# Mutating a nanobody against 7,8-dihydroneopterin aldolase

The target is 7,8-dihydroneopterin aldolase from Pseudomonadota: MKGVVTIKGLEPETVIGCYDWEREIKQRLVIDLAMTTDFSAAAKSDDLPDALDYAAISEHVIAFVEGTNFQLLEALSAAIATEIFQNWPVFQLRIDIDKPGAVKTASSVGVSLTVDRADVL

The starting nanobody, numbered sequentially along its chain: ELQLVESGGGLVQAGGSLTVSCAASGFTLSGSTMGWSRQAPGKERELVAAIYGEDLIDYADTVKGRFTISRDNAKNTLYLQMNSLKPEDTAMYYCAITEITGNSYKRYWGQGTQVTVSG

Here is the predicted structure of the unmutated complex.
Amino acid sequence: MKGVVTIKGLEPETVIGCYDWEREIKQRLVIDLAMTTDFSAAAKSDDLPDALDYAAISEHVIAFVEGTNFQLLEALSAAIATEIFQNWPVFQLRIDIDKPGAVKTASSVGVSLTVDRADVL
Amino acid sequence: ELQLVESGGGLVQAGGSLTVSCAASGFTLSGSTMGWSRQAPGKERELVAAIYGEDLIDYADTVKGRFTISRDNAKNTLYLQMNSLKPEDTAMYYCAITEITGNSYKRYWGQGTQVTVSG
């Protein structure tokens, strides 16, 4: 039984972007995660240890992103995906990263990545 | 300099066994994602087996129970033990590693080693 666990609105601050001024400041990102995992054990047992630990994932992703300084959101999204796949039994992942206020005439710009665990190789 | 060098390929009879290996130099492998893909003539490259981080392992359905992936961190070497080989396993076998740093996400491939299963 496969299902999707979602985390919406993670807001780390990190160095991101190609411009010289971006290399010197931290910018707030908004990150949504949708993680496909096997629900069978948790659905049967109703036991917390059998469920995907979205609190631990949230803490890890924030800490990971805040320790990075990528230029491209595309590269950051691939790195986040790999971190999740390395630590949790997630088979497919959707990541949306928004960079609010990066373009004066837009409320935000961003990337969306949909990736299977095998694709990070 | 970063390199992946596969070895151990060759000709083997159906039902036989073979181990291929991938020596990694210039990598820090702790927590890395590593794996084996294969490409048969006229087909797309497919993932065969992977280690994600420390202990999460996947196999393609077509090789489960026959193939075993393992890693020796002291030797910086990835292995694929292939048992009960079938003609359908004939392919070029490629080693891959994905490396993450604070500002780099890079995928590296070896040149491949040919495995040919006859009979």

Every structure and binding outcome here comes from computation rather than experiment.

## 1. T33→Y

The binder's T33, in CDR1, hydrogen-bonds to target Q86 and rests against target L121. With T33→Y, would the predicted hold be firmer?

No, far less firm, and the mutant has no reliable docking position. A tyrosine ring is probably too large for the space threonine fills.

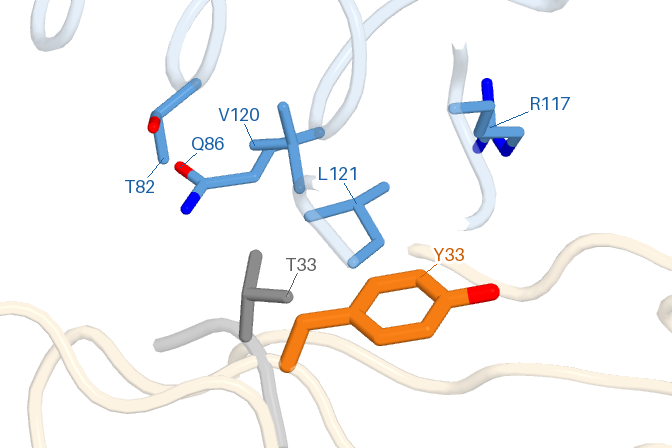
T33→Y near target Q86 and L121, with the old side chain gray, the new one orange and target residues blue. In every panel, a dashed line is a polar contact in that particular model; the text follows the consensus of the predictions, so the two can differ.

## 2. G31→Q and G53→Q

Binder glycines 31 (CDR1) and 53 (CDR2) both graze target Q86. Is a mutant with G31→Q and G53→Q predicted to bind more weakly or more strongly?

Far more weakly, with no convincing bound arrangement. One or both sites may need glycine's small size or backbone freedom.

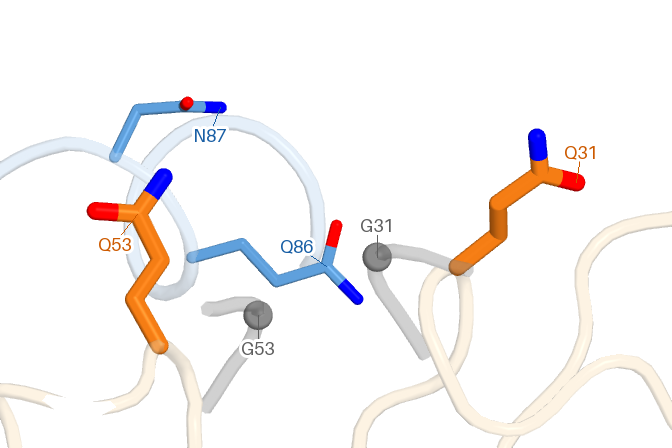
G31→Q and G53→Q, overlaid on the earlier pose, beside target Q86 and N87.

## 3. T33→K

Does T33→K, replacing the binder threonine that meets target Q86 and L121, reduce the predicted hold?

Yes, sharply, and the binder's placement becomes uncertain. Lysine can donate hydrogen bonds, but its length and charge probably fit poorly beside the target's leucine.

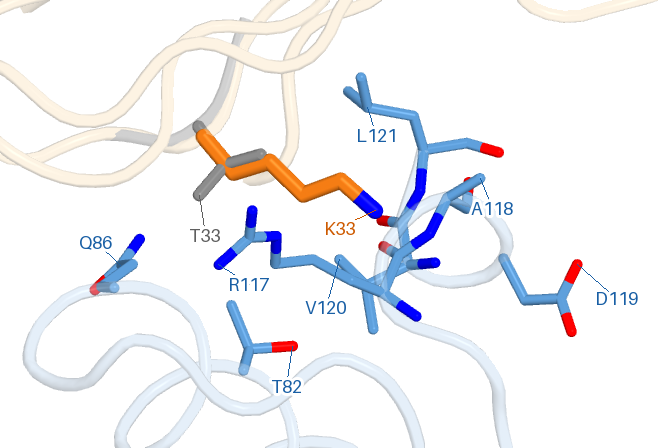
T33→K, overlaid on the earlier pose, near target Q86, V120 and L121.

## 4. N103→L

In CDR3, the binder's N103 lies against target N69. Should we expect N103→L to bind better or worse?

Much worse, and no dependable complex emerges. Leucine is about asparagine's size, so the loss of polarity beside a polar target residue may be the problem.

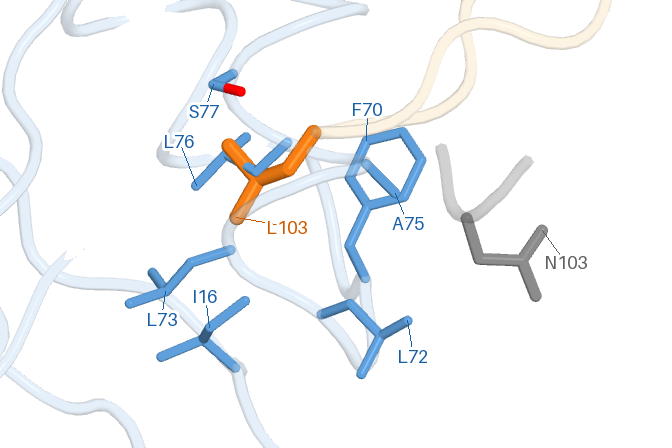
N103→L, overlaid on the earlier pose, with target F70, L72 and L73.

## 5. D58→S

The binder's D58, in CDR2, forms a salt bridge with target R117. Would D58→S give a firmer modelled grip?

No, a far looser one, without a settled binding position. Serine is short and neutral, so it presumably cannot replace the attraction to arginine.

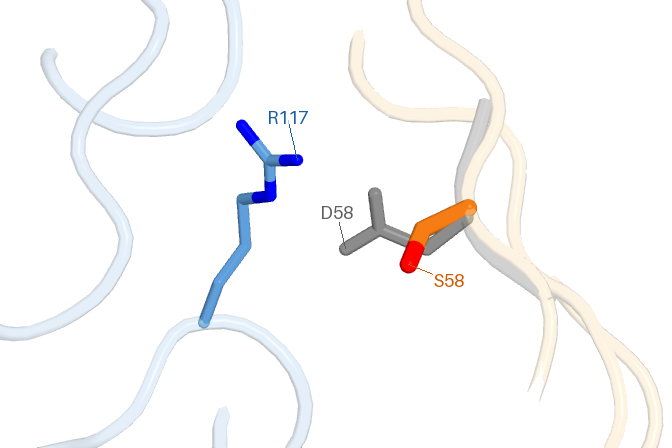
D58→S, overlaid on the earlier pose, opposite target R117.

## 6. G102→P

The backbone of binder G102, in CDR3, hydrogen-bonds to the backbone of target N69. Does G102→P make predicted binding weaker or stronger?

Far stronger, and the mutation is carried forward. The backbone bond survives, binder Y105 gains contact with target A79, and binder Y52 loses its bond to the target's A118 backbone. Replacing flexible glycine may steady the loop in its bound shape.

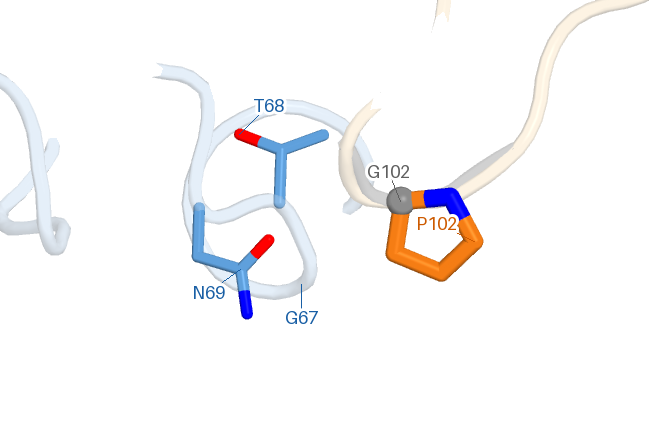
G102→P beside target G67, T68 and N69.

## 7. N103→T

Does N103→T, at the binder's neighbouring contact with target N69, loosen the predicted hold?

Yes, it falls below the best design so far. Threonine only brushes target N69 and F70. Polarity alone seems insufficient, and asparagine's shape may matter too.

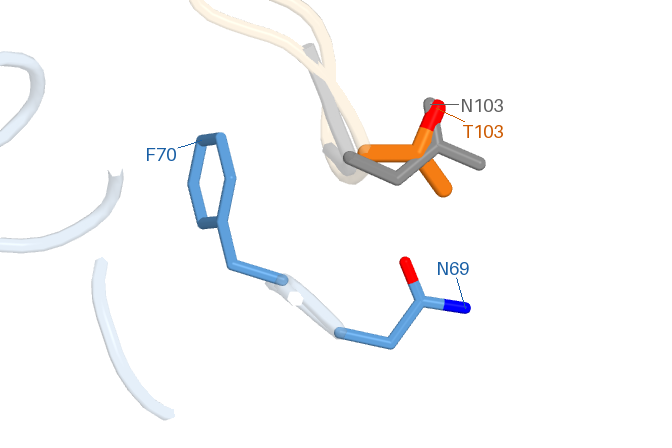
N103→T beside target N69 and F70.

## 8. S32→T and I100→W

Binder S32 (CDR1) grazes target Q86, while I100 (CDR3) nestles against target F64, A79 and T82. With S32→T and I100→W, is predicted binding better or worse?

Much worse. T32 still grazes Q86, while W100 trades target F64 for A78. Other contacts shift, with binder Y105 losing target A79. The bulky tryptophan is the likelier cause, though the pairing prevents a firm verdict.

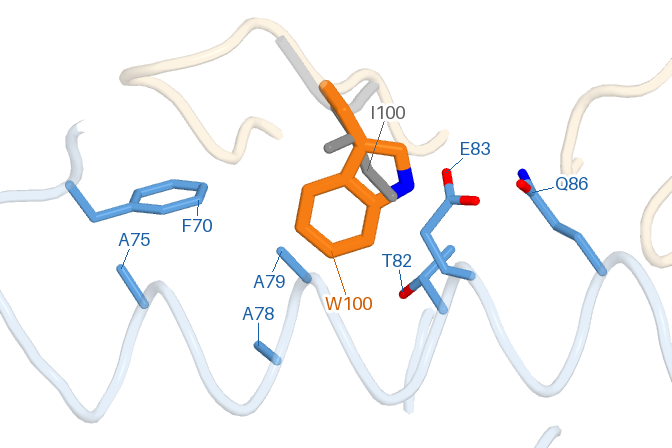
I100→W among target A78, A79 and T82.

## 9. I100→V

Would I100→V, trimming the binder side chain that meets target F64, A79 and T82, tighten the modelled hold?

No, it is about as firm as before, and I100 stays. Valine reaches the same residues, suggesting that a compact, branched hydrophobic group is enough for this helical patch.

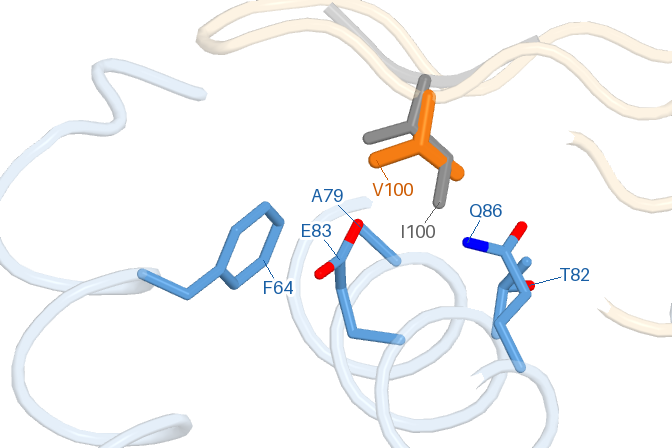
I100→V against target F64, A79 and T82.

## 10. G53→V and R107→Q

Binder G53 skims target Q86, and R107 (CDR3) hydrogen-bonds to the target backbone at D119 and L121 while leaning on L121. Would G53→V with R107→Q weaken or strengthen predicted binding?

It weakens greatly, leaving no trustworthy pose. Crowding at position 53, loss of arginine's reach, or both could be responsible.

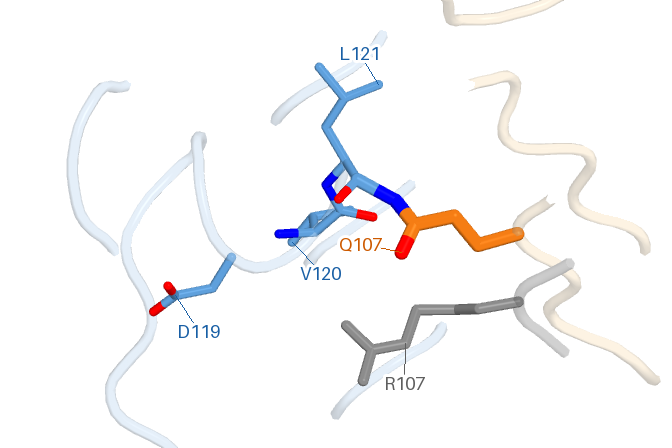
R107→Q near target D119, V120 and L121.

## 11. D58→Y

Does D58→Y, replacing the binder's salt-bridge partner for target R117, reduce the computed hold?

Yes, it does. Tyrosine finds no lasting target contact, although binder Y52 picks up target F85. Serine and tyrosine both fall short here, which points to the negative charge as the useful feature.

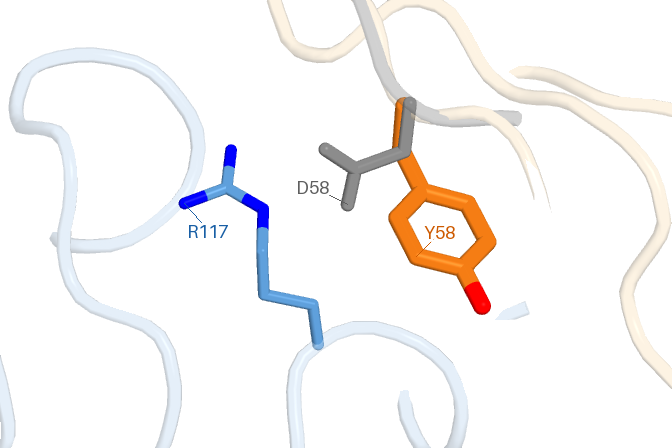
D58→Y opposite target R117.

## 12. S104→R

The binder's S104, in CDR3, makes only glancing contact with target F70. Is S104→R expected to bind better or worse?

Neither; it is about the same, so serine stays. Arginine also just skims F70, while binder Y105 gains contact with that ring. Position 104 seems peripheral.

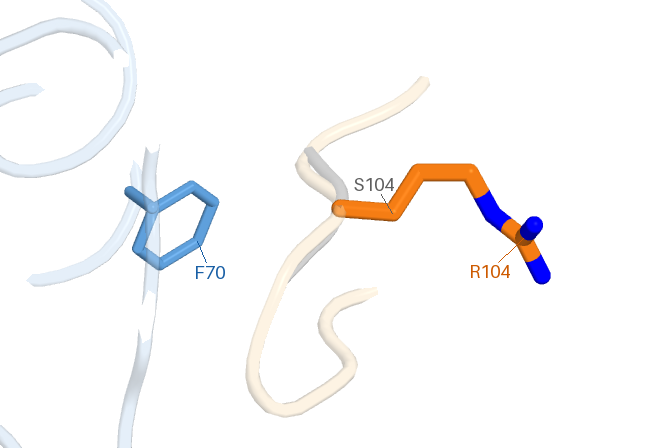
S104→R beside target F70.

## 13. T33→R and S104→I

Binder T33 sits against target Q86 and L121, and S104 brushes target F70. With T33→R and S104→I, would the modelled binder hold on more firmly?

No, far less firmly, and its docking is unresolved. Given the earlier results at position 33, arginine is the main suspect, but its effect is not isolated.

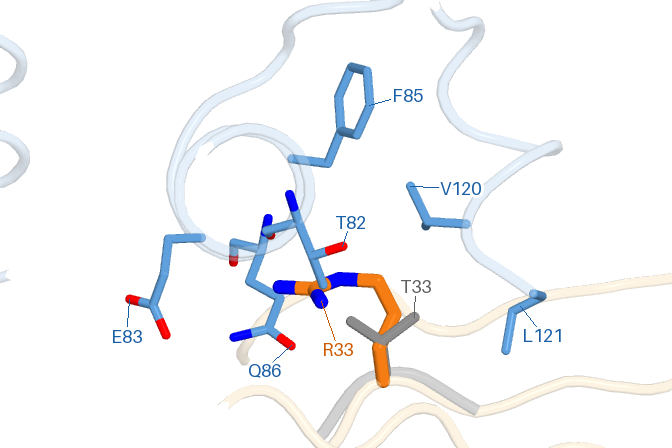
T33→R, overlaid on the earlier pose, near target T82, Q86 and L121.

## 14. T33→H

T33→H puts a small polar ring where the binder hydrogen-bonds to target Q86. Is predicted binding weaker or stronger?

Far weaker, with no well-defined complex. Histidine, tyrosine and lysine differ in chemistry but are all larger than threonine, so limited space is the simplest explanation.

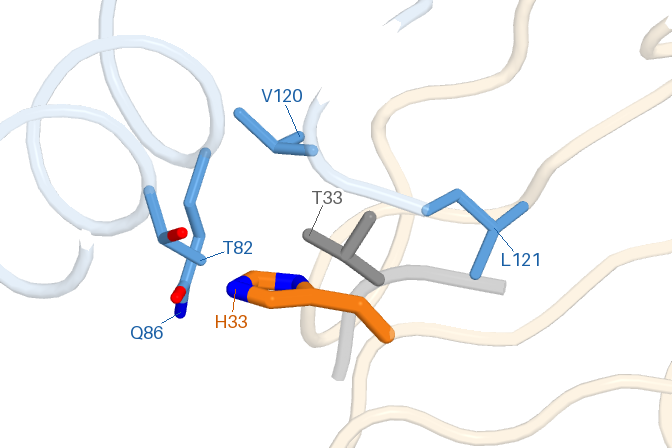
T33→H among target T82, Q86, V120 and L121.

## 15. Y52→W

The binder's Y52, in CDR2, lies against target R117 and V120 and hydrogen-bonds to the R117 backbone. Does Y52→W reduce the predicted hold?

Yes, severely. Tryptophan touches more of the target, adding F85, Q86 and L121, and binder R107 gains contacts with target V120. However, the bond to R117 disappears, and the wider contact apparently cannot offset that loss or the extra bulk.

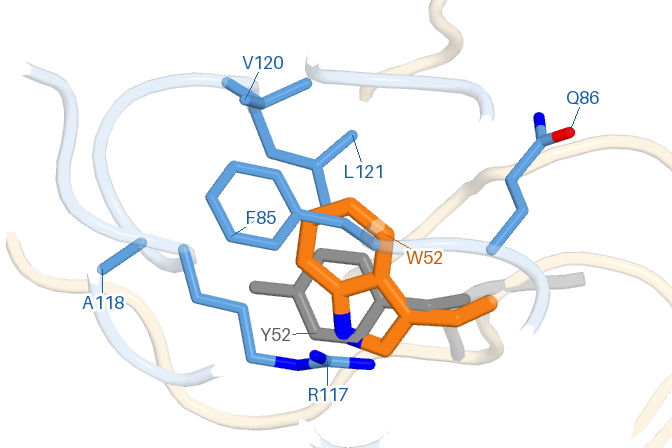
Y52→W near target F85, Q86, R117 and V120.

## 16. L56→I

Also in CDR2, binder L56 rests on target W88. Should L56→I bind better or worse in the model?

Better, and it joins P102 in the best design so far. Isoleucine keeps W88 and also reaches target R117. It has leucine's size but branches closer to the backbone, which probably suits this surface.

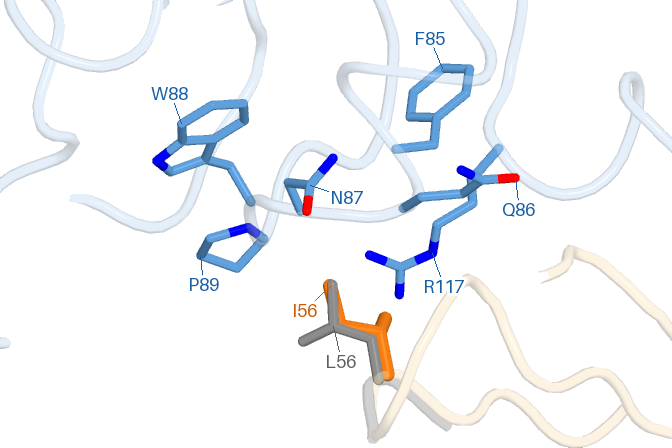
L56→I beside target W88 and R117.

## 17. T98→Y and P102→E

In CDR3, binder T98 hydrogen-bonds to the target's V120 backbone, and P102 to its N69 backbone. Would T98→Y with P102→E firm up the predicted grip?

No, it is far weaker, and the binder cannot be placed reliably. Tyrosine may crowd the target's C-terminal end, or glutamate may disturb the loop.

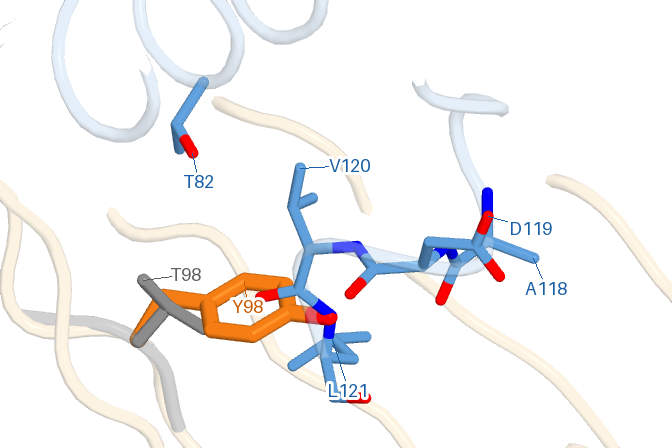
T98→Y, overlaid on the earlier pose, near target T82, V120 and L121.

## 18. P102→Y

Binder P102 meets target N69 backbone to backbone. Does P102→Y make computed binding weaker or stronger?

Probably neither; the two are roughly equal, and proline stays. Tyrosine keeps the bond and also lies against N69. Proline's ring is thus not essential: perhaps being less flexible than glycine is enough, or tyrosine's added contact compensates.

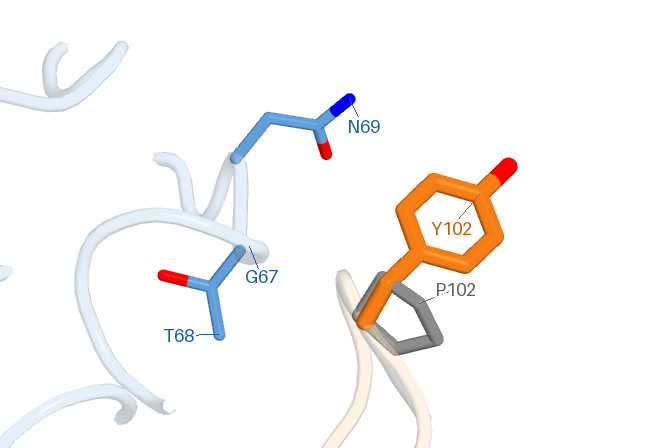
P102→Y beside target G67, T68 and N69.

## 19. M34→S and T98→V

Binder M34 (CDR1) grazes target L121, and T98 bonds to the target's V120 backbone. Do M34→S and T98→V together reduce the predicted hold?

No, it becomes firmer, and both are kept. S34 still grazes L121, while V98 gives up the hydrogen bond and lightly touches target T82, V120 and L121. Binder T33 gains a backbone hydrogen bond to target Q86, while binder Y52 loses its packing and Y105 its bond with target V120. The loops may settle differently, but the contacts do not clearly explain the gain, and neither mutation can take sole credit.

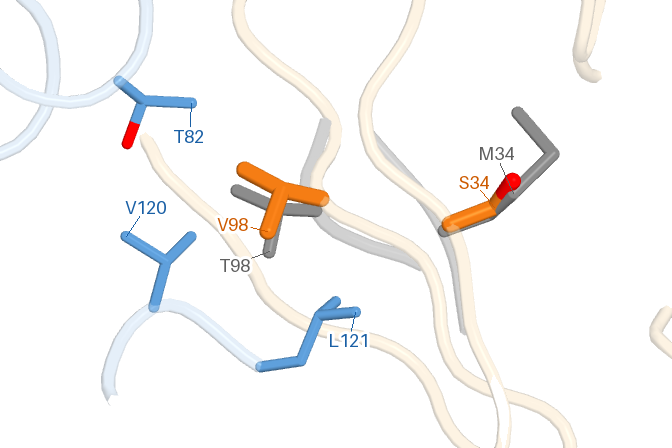
M34→S and T98→V near target T82, V120 and L121.

## What this target wants from a binder

The best design overall carries M34→S, L56→I, T98→V and G102→P, and is predicted to bind far better than the start: ELQLVESGGGLVQAGGSLTVSCAASGFTLSGSTSGWSRQAPGKERELVAAIYGEDIIDYADTVKGRFTISRDNAKNTLYLQMNSLKPEDTAMYYCAIVEITPNSYKRYWGQGTQVTVSG

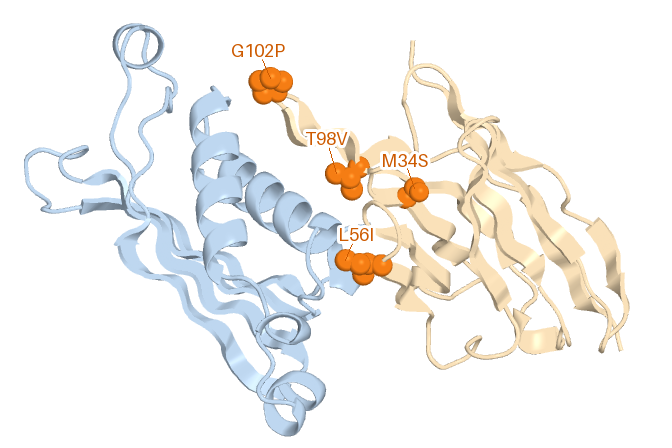
The final complex, with the target pale blue, the binder pale orange and side chains that differ from the start as orange spheres.

Around target Q86 and L121, the predictions favor a small polar threonine at binder position 33. Around target R117, they favor a trio from CDR2: Y52 bonding to the backbone, D58 supplying a negative charge, and I56 spanning across to target W88.

In CDR3, they favor isoleucine or valine at 100 against target F64, A79 and T82. Beside target N69, they prefer proline or tyrosine over glycine at 102, followed by asparagine at 103. Binder S34 and V98 are supported only as a pair. In the final model, binder Y105 meets target A78, A79 and T82, and binder L47, R107 and W109 surround target L121, though none of these binder residues is tested alone.

The predictions argue against enlarging binder positions 33 or 52, removing the charge at 58, or putting leucine or threonine at 103. Bulk at 53, 98 and 100 is also suspect, on the evidence of double mutants only. Overall, they favor side chains that fit closely and preserve key polar contacts over larger ones that simply touch more of the target.